User: The target is Anti-sigma factor antagonist, from a Verrucomicrobiota bacterium, and the binder is a nanobody; both chains are numbered sequentially.
Target sequence: MQIIVKKKDPAIILSIHGHFNAGDAPEFERIFNQHLDAGERRFVLNMAELTLINSAGLCSILATAKKIKERDGNLVVCALQGEALKVFEISGFTALFSLYPTEAAALKQV
Starting nanobody: DVQLVESGGGLVQPGGSLRLSCAASESITRFPFMAWYRQGPGEQRELVAVIMNSGDTWYADSVKGRFTISRDNAKNMVYLLMSNLRPEDTAVYYCNRDPSAPWGQGTQVTVSS

Backbone model:
């Protein structure tokens, strides 16, 4: 898993590349905590390059979203597709997030 | 493979309460989360509540404040305490731990005046 971070003020965009499994959860959570502790509150999670995710990855994203909300922040998700989208749909986790087809759309709503 | 058996459903009047149980054939601490789902007549299965290994929970807006998910790791049990039940809560309730895992038979909850 690789995470690419870019800033489009006032938002932080995190793009997830590759496979998100149990071993990747600490790095994902560390990066979000780092930005959250630095005062960022508006997050876009770009899933365009996410190829595979399992239940550990889903749990990590949900825990992160809850933590952001507890600090009066917002997390939106964009470009979810392919096998990763199927996992979100089967688990019912699509209902837990604000989902947008593109990063541009997500940035307007974060 | 982990077997999950749902129980505790039944017929109840509006405003009533039920506690659903989910018995797992092995330790539930090995899963990142456990969840309850429901499927009403002619409806798609929907996520109702989630409990993560951290103890953190999530609830659908339709049940927030009325339902409580909990677990007992020593007994390999997950529970859904349902209070102030409404006819709209009528459904087959399922527990699961992995979106690719097989679904159990579920337990029927019917809320009828």
């Amino acid at each position: 898993m690789q995470i690419i971070v870019k800033k489009k003020d006032p938002a932080i965009i995190l793009s997830i590349h590759g496979h998100f499994n149990a071993g990747d959860a600490p790095e994902f959570e560390r990066i979000f905590n780092q930005h959250l502790d630095a005062g960022e509150r508006r997050f876009v999670l770009n899933m365009a390059e996410l190829t595979l995710i399992n239940s550990a990855g889903l749990c990590s994203i949900l825990a992160t979203a809850k933590k952001i909300k507890e600090r009066d922040g917002n997390l939106v998700v964009c470009a979810l597709q392919g096998e990763a989208l199927k996992v979100f749909e089967i688990s019912g986790f699509t209902a837990l997030f604000s989902l947008y087809p593109t990063e541009a759309a997500a940035l307007k709503q974060v | 493979d982990v077997q999950l058996v749902e129980s505790g459903g039944g017929l109840v009047q509006p405003g009533g309460s039920l506690r659903l149980s989910c018995a797992a054939s092995e330790s539930i601490t090995r899963f990142p989360f456990m969840a309850w789902y429901r499927q009403g007549p002619g409806e798609q299965r929907e996520l109702v509540a989630v409990i993560m290994n951290s103890g953190d929970t999530w609830y659908a807006d339709s049940v927030k404040g009325r339902f409580t998910i909990s677990r007992d790791n020593a007994k390999n049990m997950v529970y859904l305490l349902m209070s102030n039940l409404r006819p709209e809560d009528t459904a087959v309730y399922y527990c699961n731990r992995d979106p690719s895992a097989p679904w159990g038979q579920g337990t029927q909850v019917t809320v009828s005046s």
Every structure and outcome here is computed: a structure prediction model's interface score, not a laboratory assay, decides how each change is labelled. The first candidate carries P32Y. What does P32 do, and what happens with tyrosine there?

Expert: P32 sits in CDR1 of the nanobody, against S55, A56 and C59 on a helical face of the target. Replacing it with tyrosine comes out ahead in the prediction, so P32Y is carried forward and becomes the template. Y32 keeps all three contacts and adds A22, while the binder's W58 gains K66 and its P99 gains L58. A likely reason is that tyrosine's larger aromatic ring covers more of this surface of small side chains.

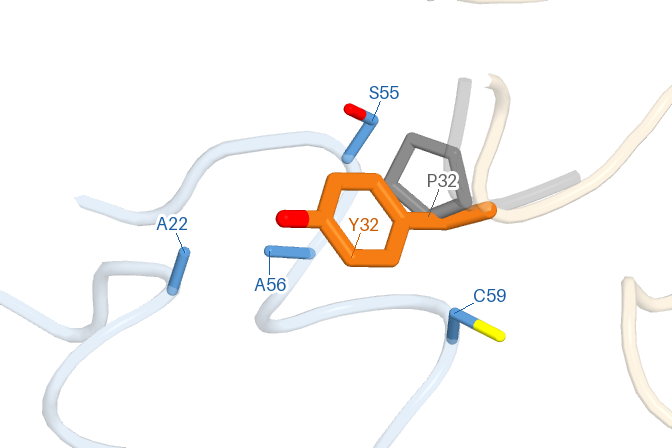
Close-up of P32Y, with the old side chain in gray, the new one in orange and the target's A22, S55, A56 and C59 in blue. Throughout, dashed lines are the polar contacts of just the one model drawn; only those that persist from model to model count as bonds in the text.

User: Next, CDR3. What if D98 becomes glycine, D98G?

Expert: In the template, D98 only grazes the target's S55. Removing its side chain leaves predicted affinity about where it was, and the template stays as it is. G98 still lies just within reach of S55, though the neighbouring P99 loses its contact with S91. Since the aspartate was making so little contact, it is plausible that little was lost with it.

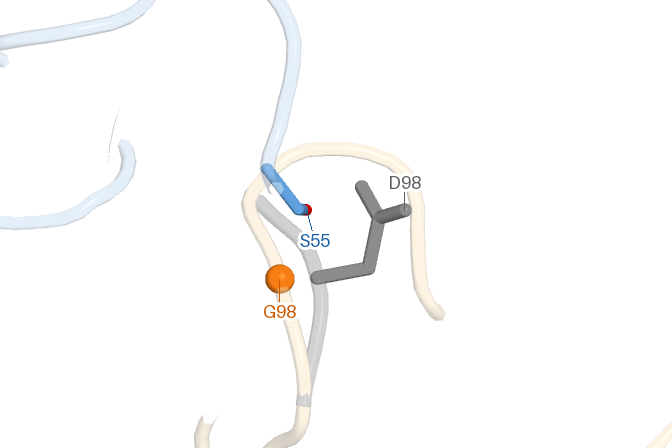
Close-up of D98G beside the target's S55.

User: Back to CDR1, then. Y32 now touches A22, S55, A56 and C59. How does an acid do there, as Y32E?

Expert: That substitution swaps an aromatic ring for a shorter, negatively charged chain. It is predicted to diminish binding, so Y32 is retained. E32 reaches only S55 and A56. There is some compensation nearby: F33 picks up C59, and D56 forms a salt bridge with the target's K66. P99, however, loses L58. The probable cost is the ring's contact area, which glutamate cannot replace.

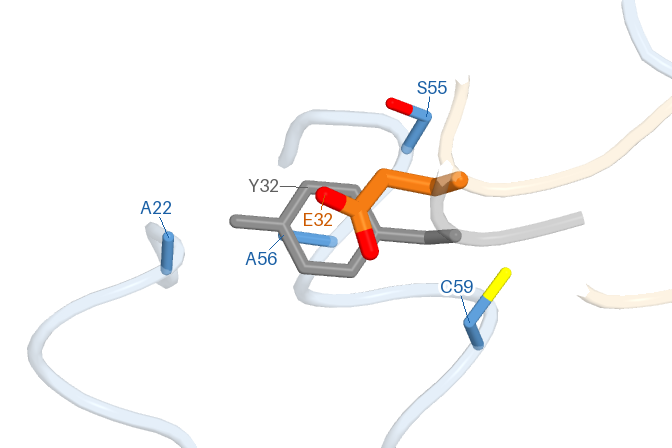
Close-up of Y32E with the target's A22, S55, A56 and C59.

User: And the opposite charge at the same place, Y32R?

Expert: Arginine is long enough to reach across the same four target residues, but it carries a positive charge and has no aromatic ring. Predicted affinity decreases sharply, and the template is unchanged. The model no longer settles on a reliable placement for the complex, so there are no contacts worth comparing. With glutamate also behind, the inference is that this patch prefers an aromatic side chain to a charged one.

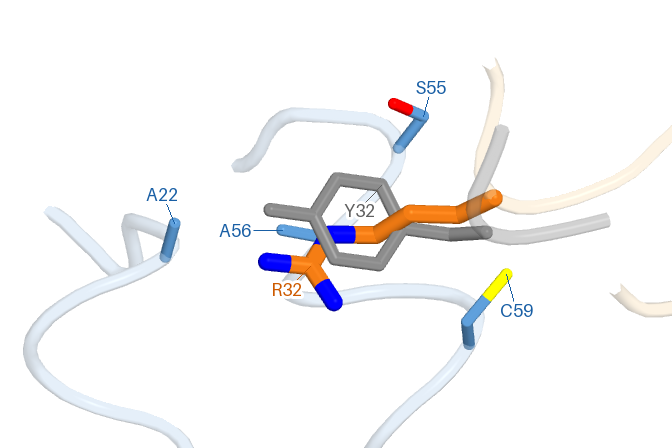
Close-up of Y32R with the target's A22, S55, A56 and C59.

User: D98 accepted glycine without much change. Would histidine, D98H, be tolerated too?

Expert: The starting point is the same slight contact with S55, but histidine puts a bulky ring where aspartate was. The predicted effect is strongly negative, and D98 stays. Here too the model gives no dependable arrangement. Glycine also removes the negative charge and makes little difference, so loss of charge alone is a poor explanation; the bulk of the histidine ring is a likelier one.

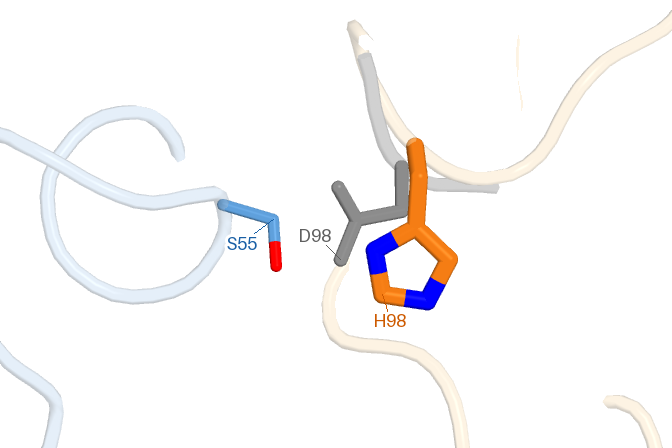
Close-up of D98H beside the target's S55.

User: In CDR2, M52 could become leucine, M52L. What is M52 touching?

Expert: M52 lies against C59, L62 and A63, a greasy stretch of the target. Leucine is similar in size and just as hydrophobic, but branched and less flexible. This substitution is predicted to boost binding by a large margin, and it joins P32Y in the template. L52 touches the same three residues, and W58 gains A65. The contact list hardly changes, so the reason is uncertain; leucine's stiffer chain may simply have less freedom to lose on binding.

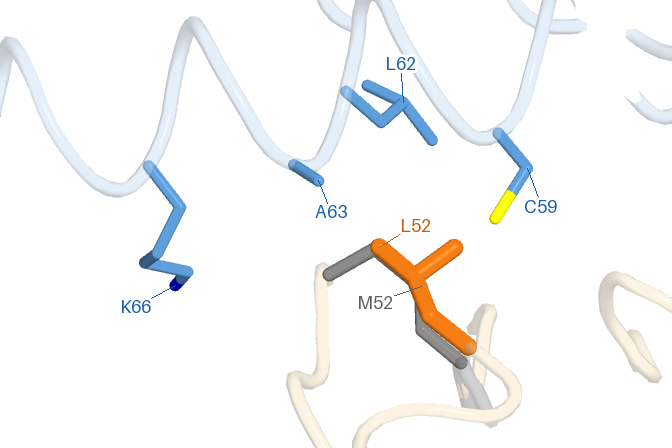
Close-up of M52L with the target's C59, L62, A63 and K66.

User: T57 is also in CDR2. What does the small trim T57S do?

Expert: T57 forms a hydrogen bond to the target's K66 through its own backbone, not its side chain. Serine keeps the hydroxyl and drops a methyl group. The candidate falls behind in the prediction, so threonine remains. S57 holds no steady contact with the target, and F33 loses L58. The binder's K64 also moves away from the like-charged K69, which should help if anything. These contacts don't show why so small a trim would matter.

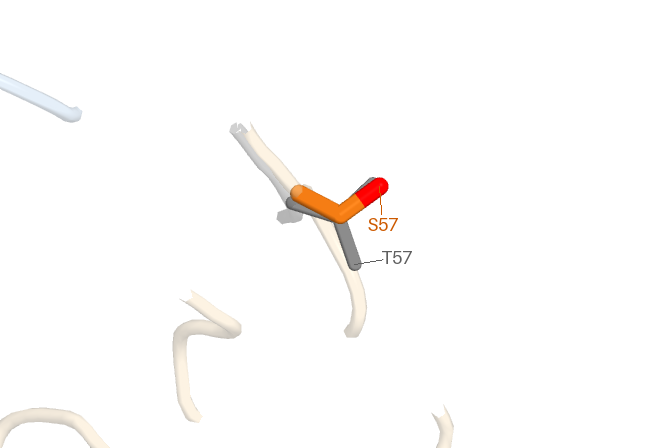
Close-up of T57S, where no target residue is close enough to be drawn.

User: W58 is the large residue next door. Can phenylalanine stand in for it, as W58F?

Expert: W58 covers L62, A65, K66 and L96 on the target. Phenylalanine is aromatic too, but smaller. Predicted binding is essentially level with the template, which keeps its tryptophan. F58 still meets L62, K66 and L96 but gives up A65, and T57's backbone hydrogen bond to K66 disappears. It seems that a smaller aromatic ring can do most of the work here.

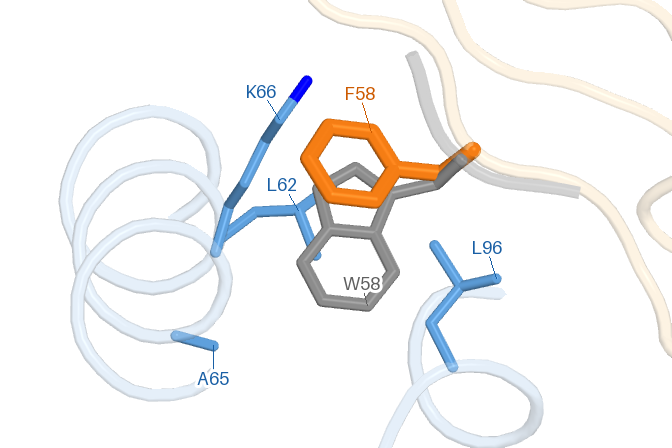
Close-up of W58F with the target's L62, A65, K66 and L96.

User: With the lysine K66 so near, does a negative charge help at position 57? Take T57D.

Expert: On charge alone, aspartate near K66 looks attractive, and the threonine it replaces holds K66 only through its backbone. Even so, the predicted effect is negative, and T57 stays. D57 makes only marginal contact with K66 and forms no salt bridge, while the backbone hydrogen bond is lost. K64 again moves away from K69. One possible reason is that the binder's D56 is right beside it, so a second acid crowds negative charge together.

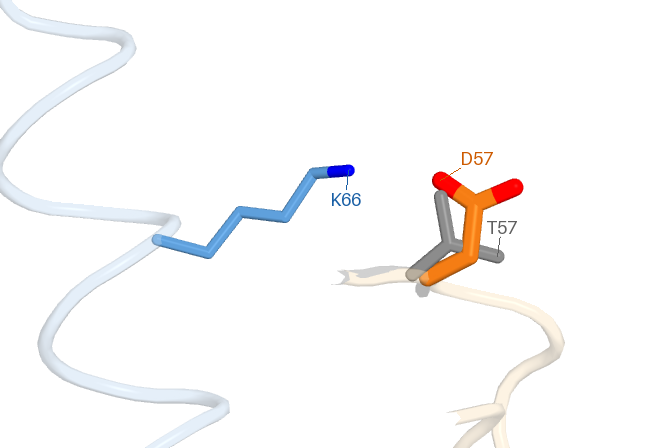
Close-up of T57D with the target's K66.

User: Now that L52 is in place, what about restoring the original proline in CDR1, Y32P?

Expert: In the current template, Y32 rests on S55, A56 and C59. Going back to proline takes away the ring, and the candidate lands far behind in the prediction, so tyrosine is kept. P32 touches the same three residues. Elsewhere L47 gains F93 and V50 gains L62, but T57 loses its hydrogen bond to K66 and W58 loses L96. The contacts are mixed and don't account for so large a drop, though it agrees with the advantage tyrosine showed over proline earlier.

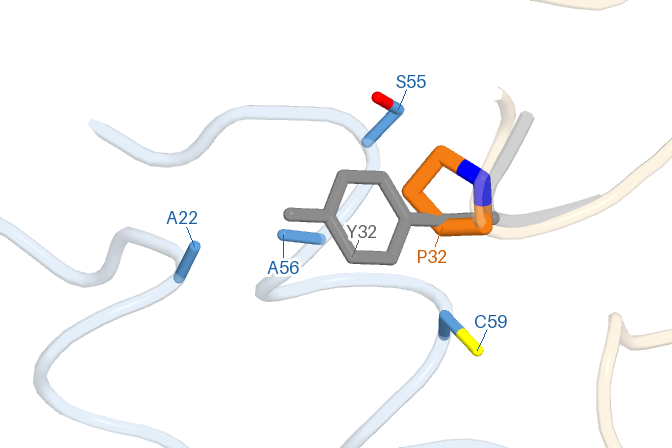
Close-up of Y32P with the target's A22, S55, A56 and C59.

User: V50 hasn't come up yet. What does it do, and can serine replace it, as V50S?

Expert: V50 is a CDR2 residue whose side chain meets the target's F93. Serine is smaller and polar. Predicted affinity decreases by a wide margin, and V50 is left alone. The model offers no trustworthy pose, so the new contacts can't be read. A fair inference is that a small polar group is a poor partner for a phenylalanine ring.

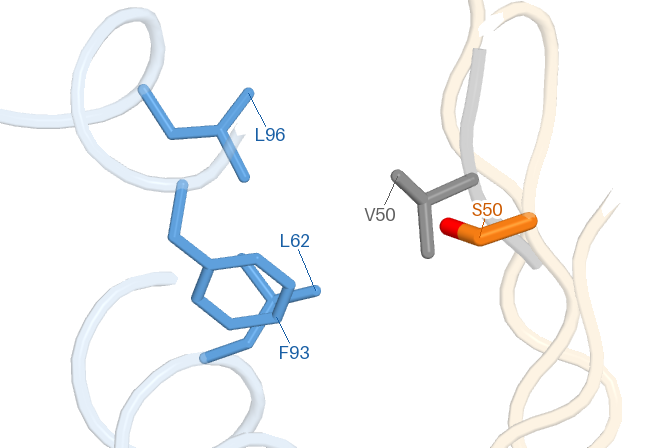
Close-up of V50S with the target's L62, F93 and L96.

User: F33 touches F93 as well. What if its side chain goes altogether, F33G?

Expert: F33, in CDR1, spans S55, L58 and F93 on the target, and glycine would leave that space empty. The substitution is predicted to diminish binding severely, so the template holds. No well-defined complex comes out of the model. The likely cause is the loss of a whole aromatic side chain from a hydrophobic part of the interface.

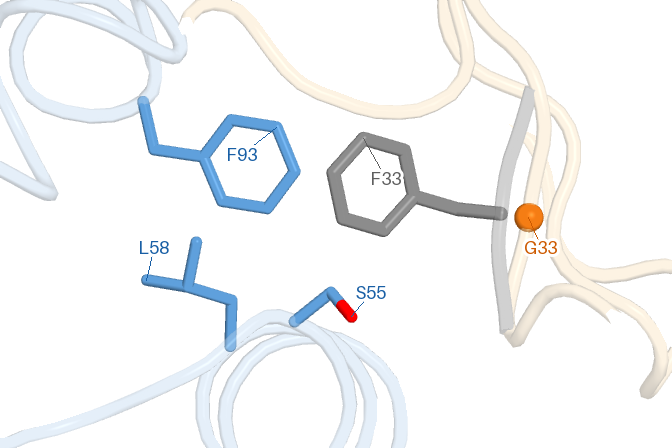
Close-up of F33G, laid onto the earlier design's pose, with the target's S55, L58 and F93.

User: Position 57 again: does a longer, uncharged side chain fit, as T57Q?

Expert: Glutamine is polar like threonine but longer, and it replaces the residue whose backbone bonds to K66. The prediction puts it roughly even with the template, so T57 is retained. Q57 comes only marginally near K66, without the hydrogen bond, while D56 moves away from the like-charged E70 on the target. That relief may offset the lost bond. It also suggests that the bond is not decisive by itself.

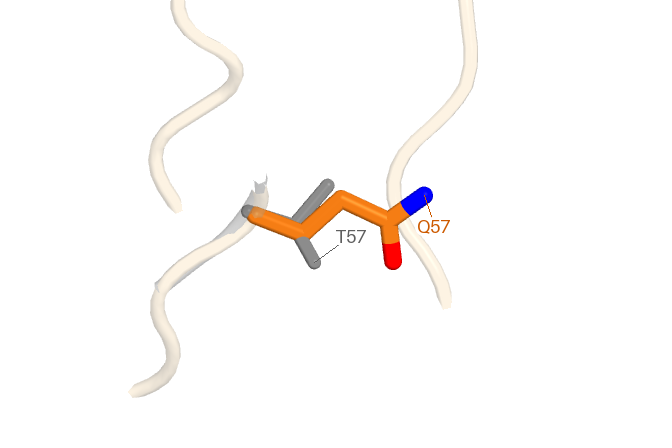
Close-up of T57Q, where no target residue is close enough to be drawn.

User: If an aromatic ring suits position 32, might one suit position 52, as L52Y?

Expert: L52 sits against C59, L62 and A63, and tyrosine would bring a much larger side chain with a polar hydroxyl. This candidate comes out far behind in the prediction, and leucine stays. The modelled complex is too uncertain to yield contacts. Methionine and leucine both gave a clear pose here, so the probable problem is that tyrosine is too bulky for the space.

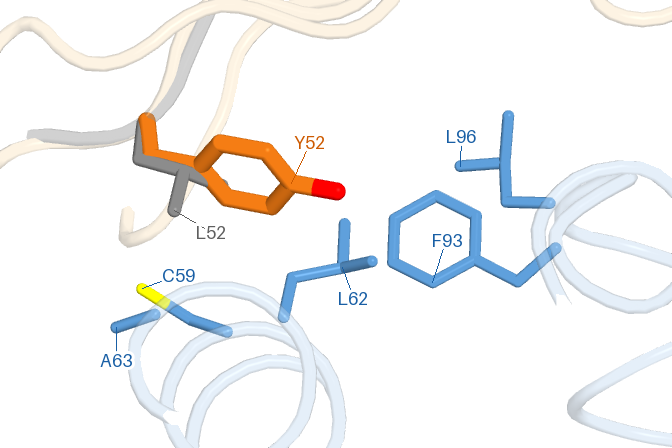
Close-up of L52Y, laid onto the earlier design's pose, with the target's C59, L62, A63, F93 and L96.

User: In CDR3, what does P99 contribute, and what does P99A change?

Expert: P99 touches L58, I90 and S91. Alanine is smaller and frees the backbone from proline's ring. The predicted effect is positive, and P99A enters the template beside P32Y and M52L. A99 keeps only S91, yet its neighbour D98 now lies against S55 and bonds to it through its backbone, replacing an earlier side-chain hydrogen bond. Perhaps the freer backbone lets the loop settle closer to S55, outweighing the contacts lost.

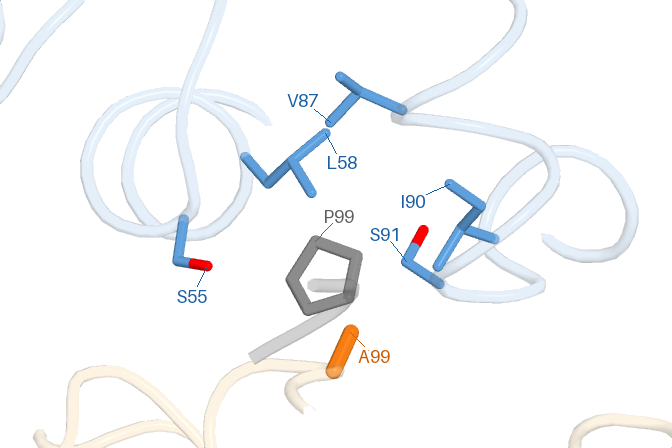
Close-up of P99A with the target's S55, L58, V87, I90 and S91.

User: Serine did poorly at position 50. Does a long, charged chain do any better, as V50K?

Expert: V50 still has F93 as its partner, and lysine would set a positive charge at the end of a flexible chain there. Predicted affinity drops steeply, and valine stays. Once more the model finds no pose it can support. Serine and lysine differ greatly in size but are both polar, which points to a need for a hydrophobic side chain facing F93.

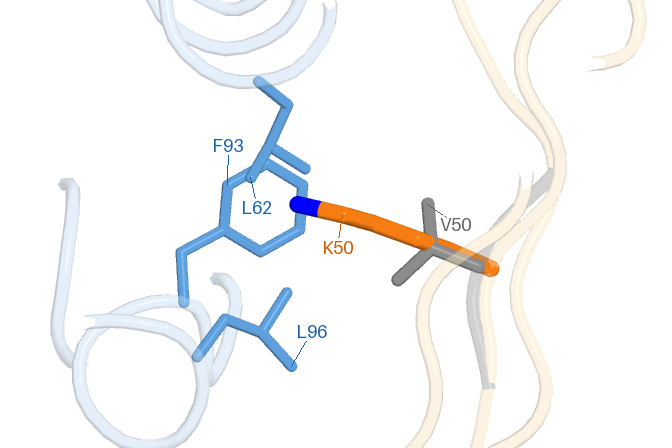
Close-up of V50K, laid onto the earlier design's pose, with the target's L62, F93 and L96.

User: Position 32 has had acid, base and proline. What about a bigger aromatic, Y32W?

Expert: Y32 covers S55, A56 and C59, and tryptophan offers a wider ring system. The prediction shows no real change, so tyrosine is kept. W32 holds those three contacts and adds A22. The extra reach brings no visible benefit, which suggests that tyrosine already fills most of what this patch can use.

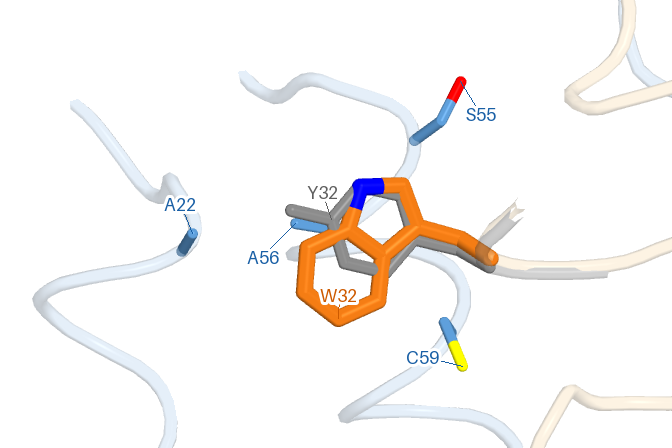
Close-up of Y32W with the target's A22, S55, A56 and C59.

User: The template has changed since W58F was considered. Does that substitution look different beside A99?

Expert: W58 has the same partners as before: L62, A65, K66 and L96. Phenylalanine again scores on a par with the template, and tryptophan stays. F58 misses only A65, T57 loses its hydrogen bond to K66, and K64 moves away from K69. The likely reading is also the same: either aromatic ring covers enough of this surface.

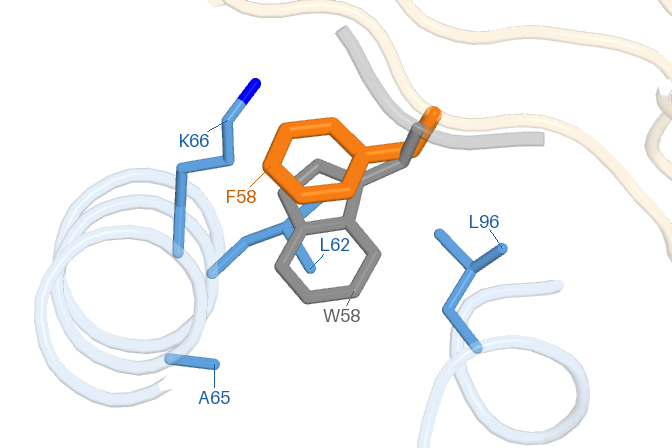
Close-up of W58F in the later template, with the target's L62, A65, K66 and L96.

User: So which design stands as the best, and how does it differ from the start?

Expert: It is the template with P32Y, M52L and P99A, predicted to be far better than the starting nanobody, with a confidently modelled interface.
Best design: DVQLVESGGGLVQPGGSLRLSCAASESITRFYFMAWYRQGPGEQRELVAVILNSGDTWYADSVKGRFTISRDNAKNMVYLLMSNLRPEDTAVYYCNRDASAPWGQGTQVTVSS

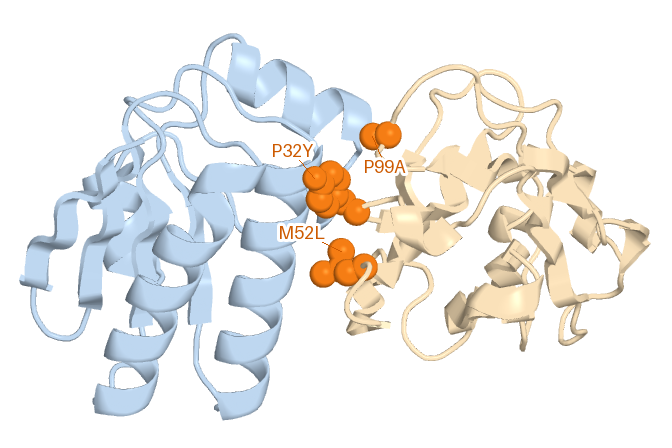
The whole final complex, with the target in pale blue, the binder in pale orange and the side chains that differ from the start as orange spheres.

User: What does this target want from a binder?

Expert: The predictions favor a mostly hydrophobic, aromatic surface laid against the target's helices. At position 32 they favor tyrosine or tryptophan over proline, glutamate or arginine, facing S55, A56 and C59. F33 should keep its side chain against S55, L58 and F93; only glycine was tried there. V50 should stay hydrophobic to meet F93, since serine and lysine both fare badly. Position 52 suits leucine best, then methionine, against C59, L62 and A63, while tyrosine appears too large. At 58, tryptophan and phenylalanine are about equal.

Near K66, threonine or glutamine serves at 57, while serine and aspartate fall behind for reasons the contacts leave unclear. In CDR3, alanine is favored over proline at 99, and 98 accepts aspartate or glycine but not histidine. Y37, which bonds to the backbone of S91, and L47, which lies against G92, F93 and L96, also carry the interface, though neither was varied. Above all, the predictions advise against placing charge at 32 or 50, emptying 33, or forcing bulk into 52 or 98.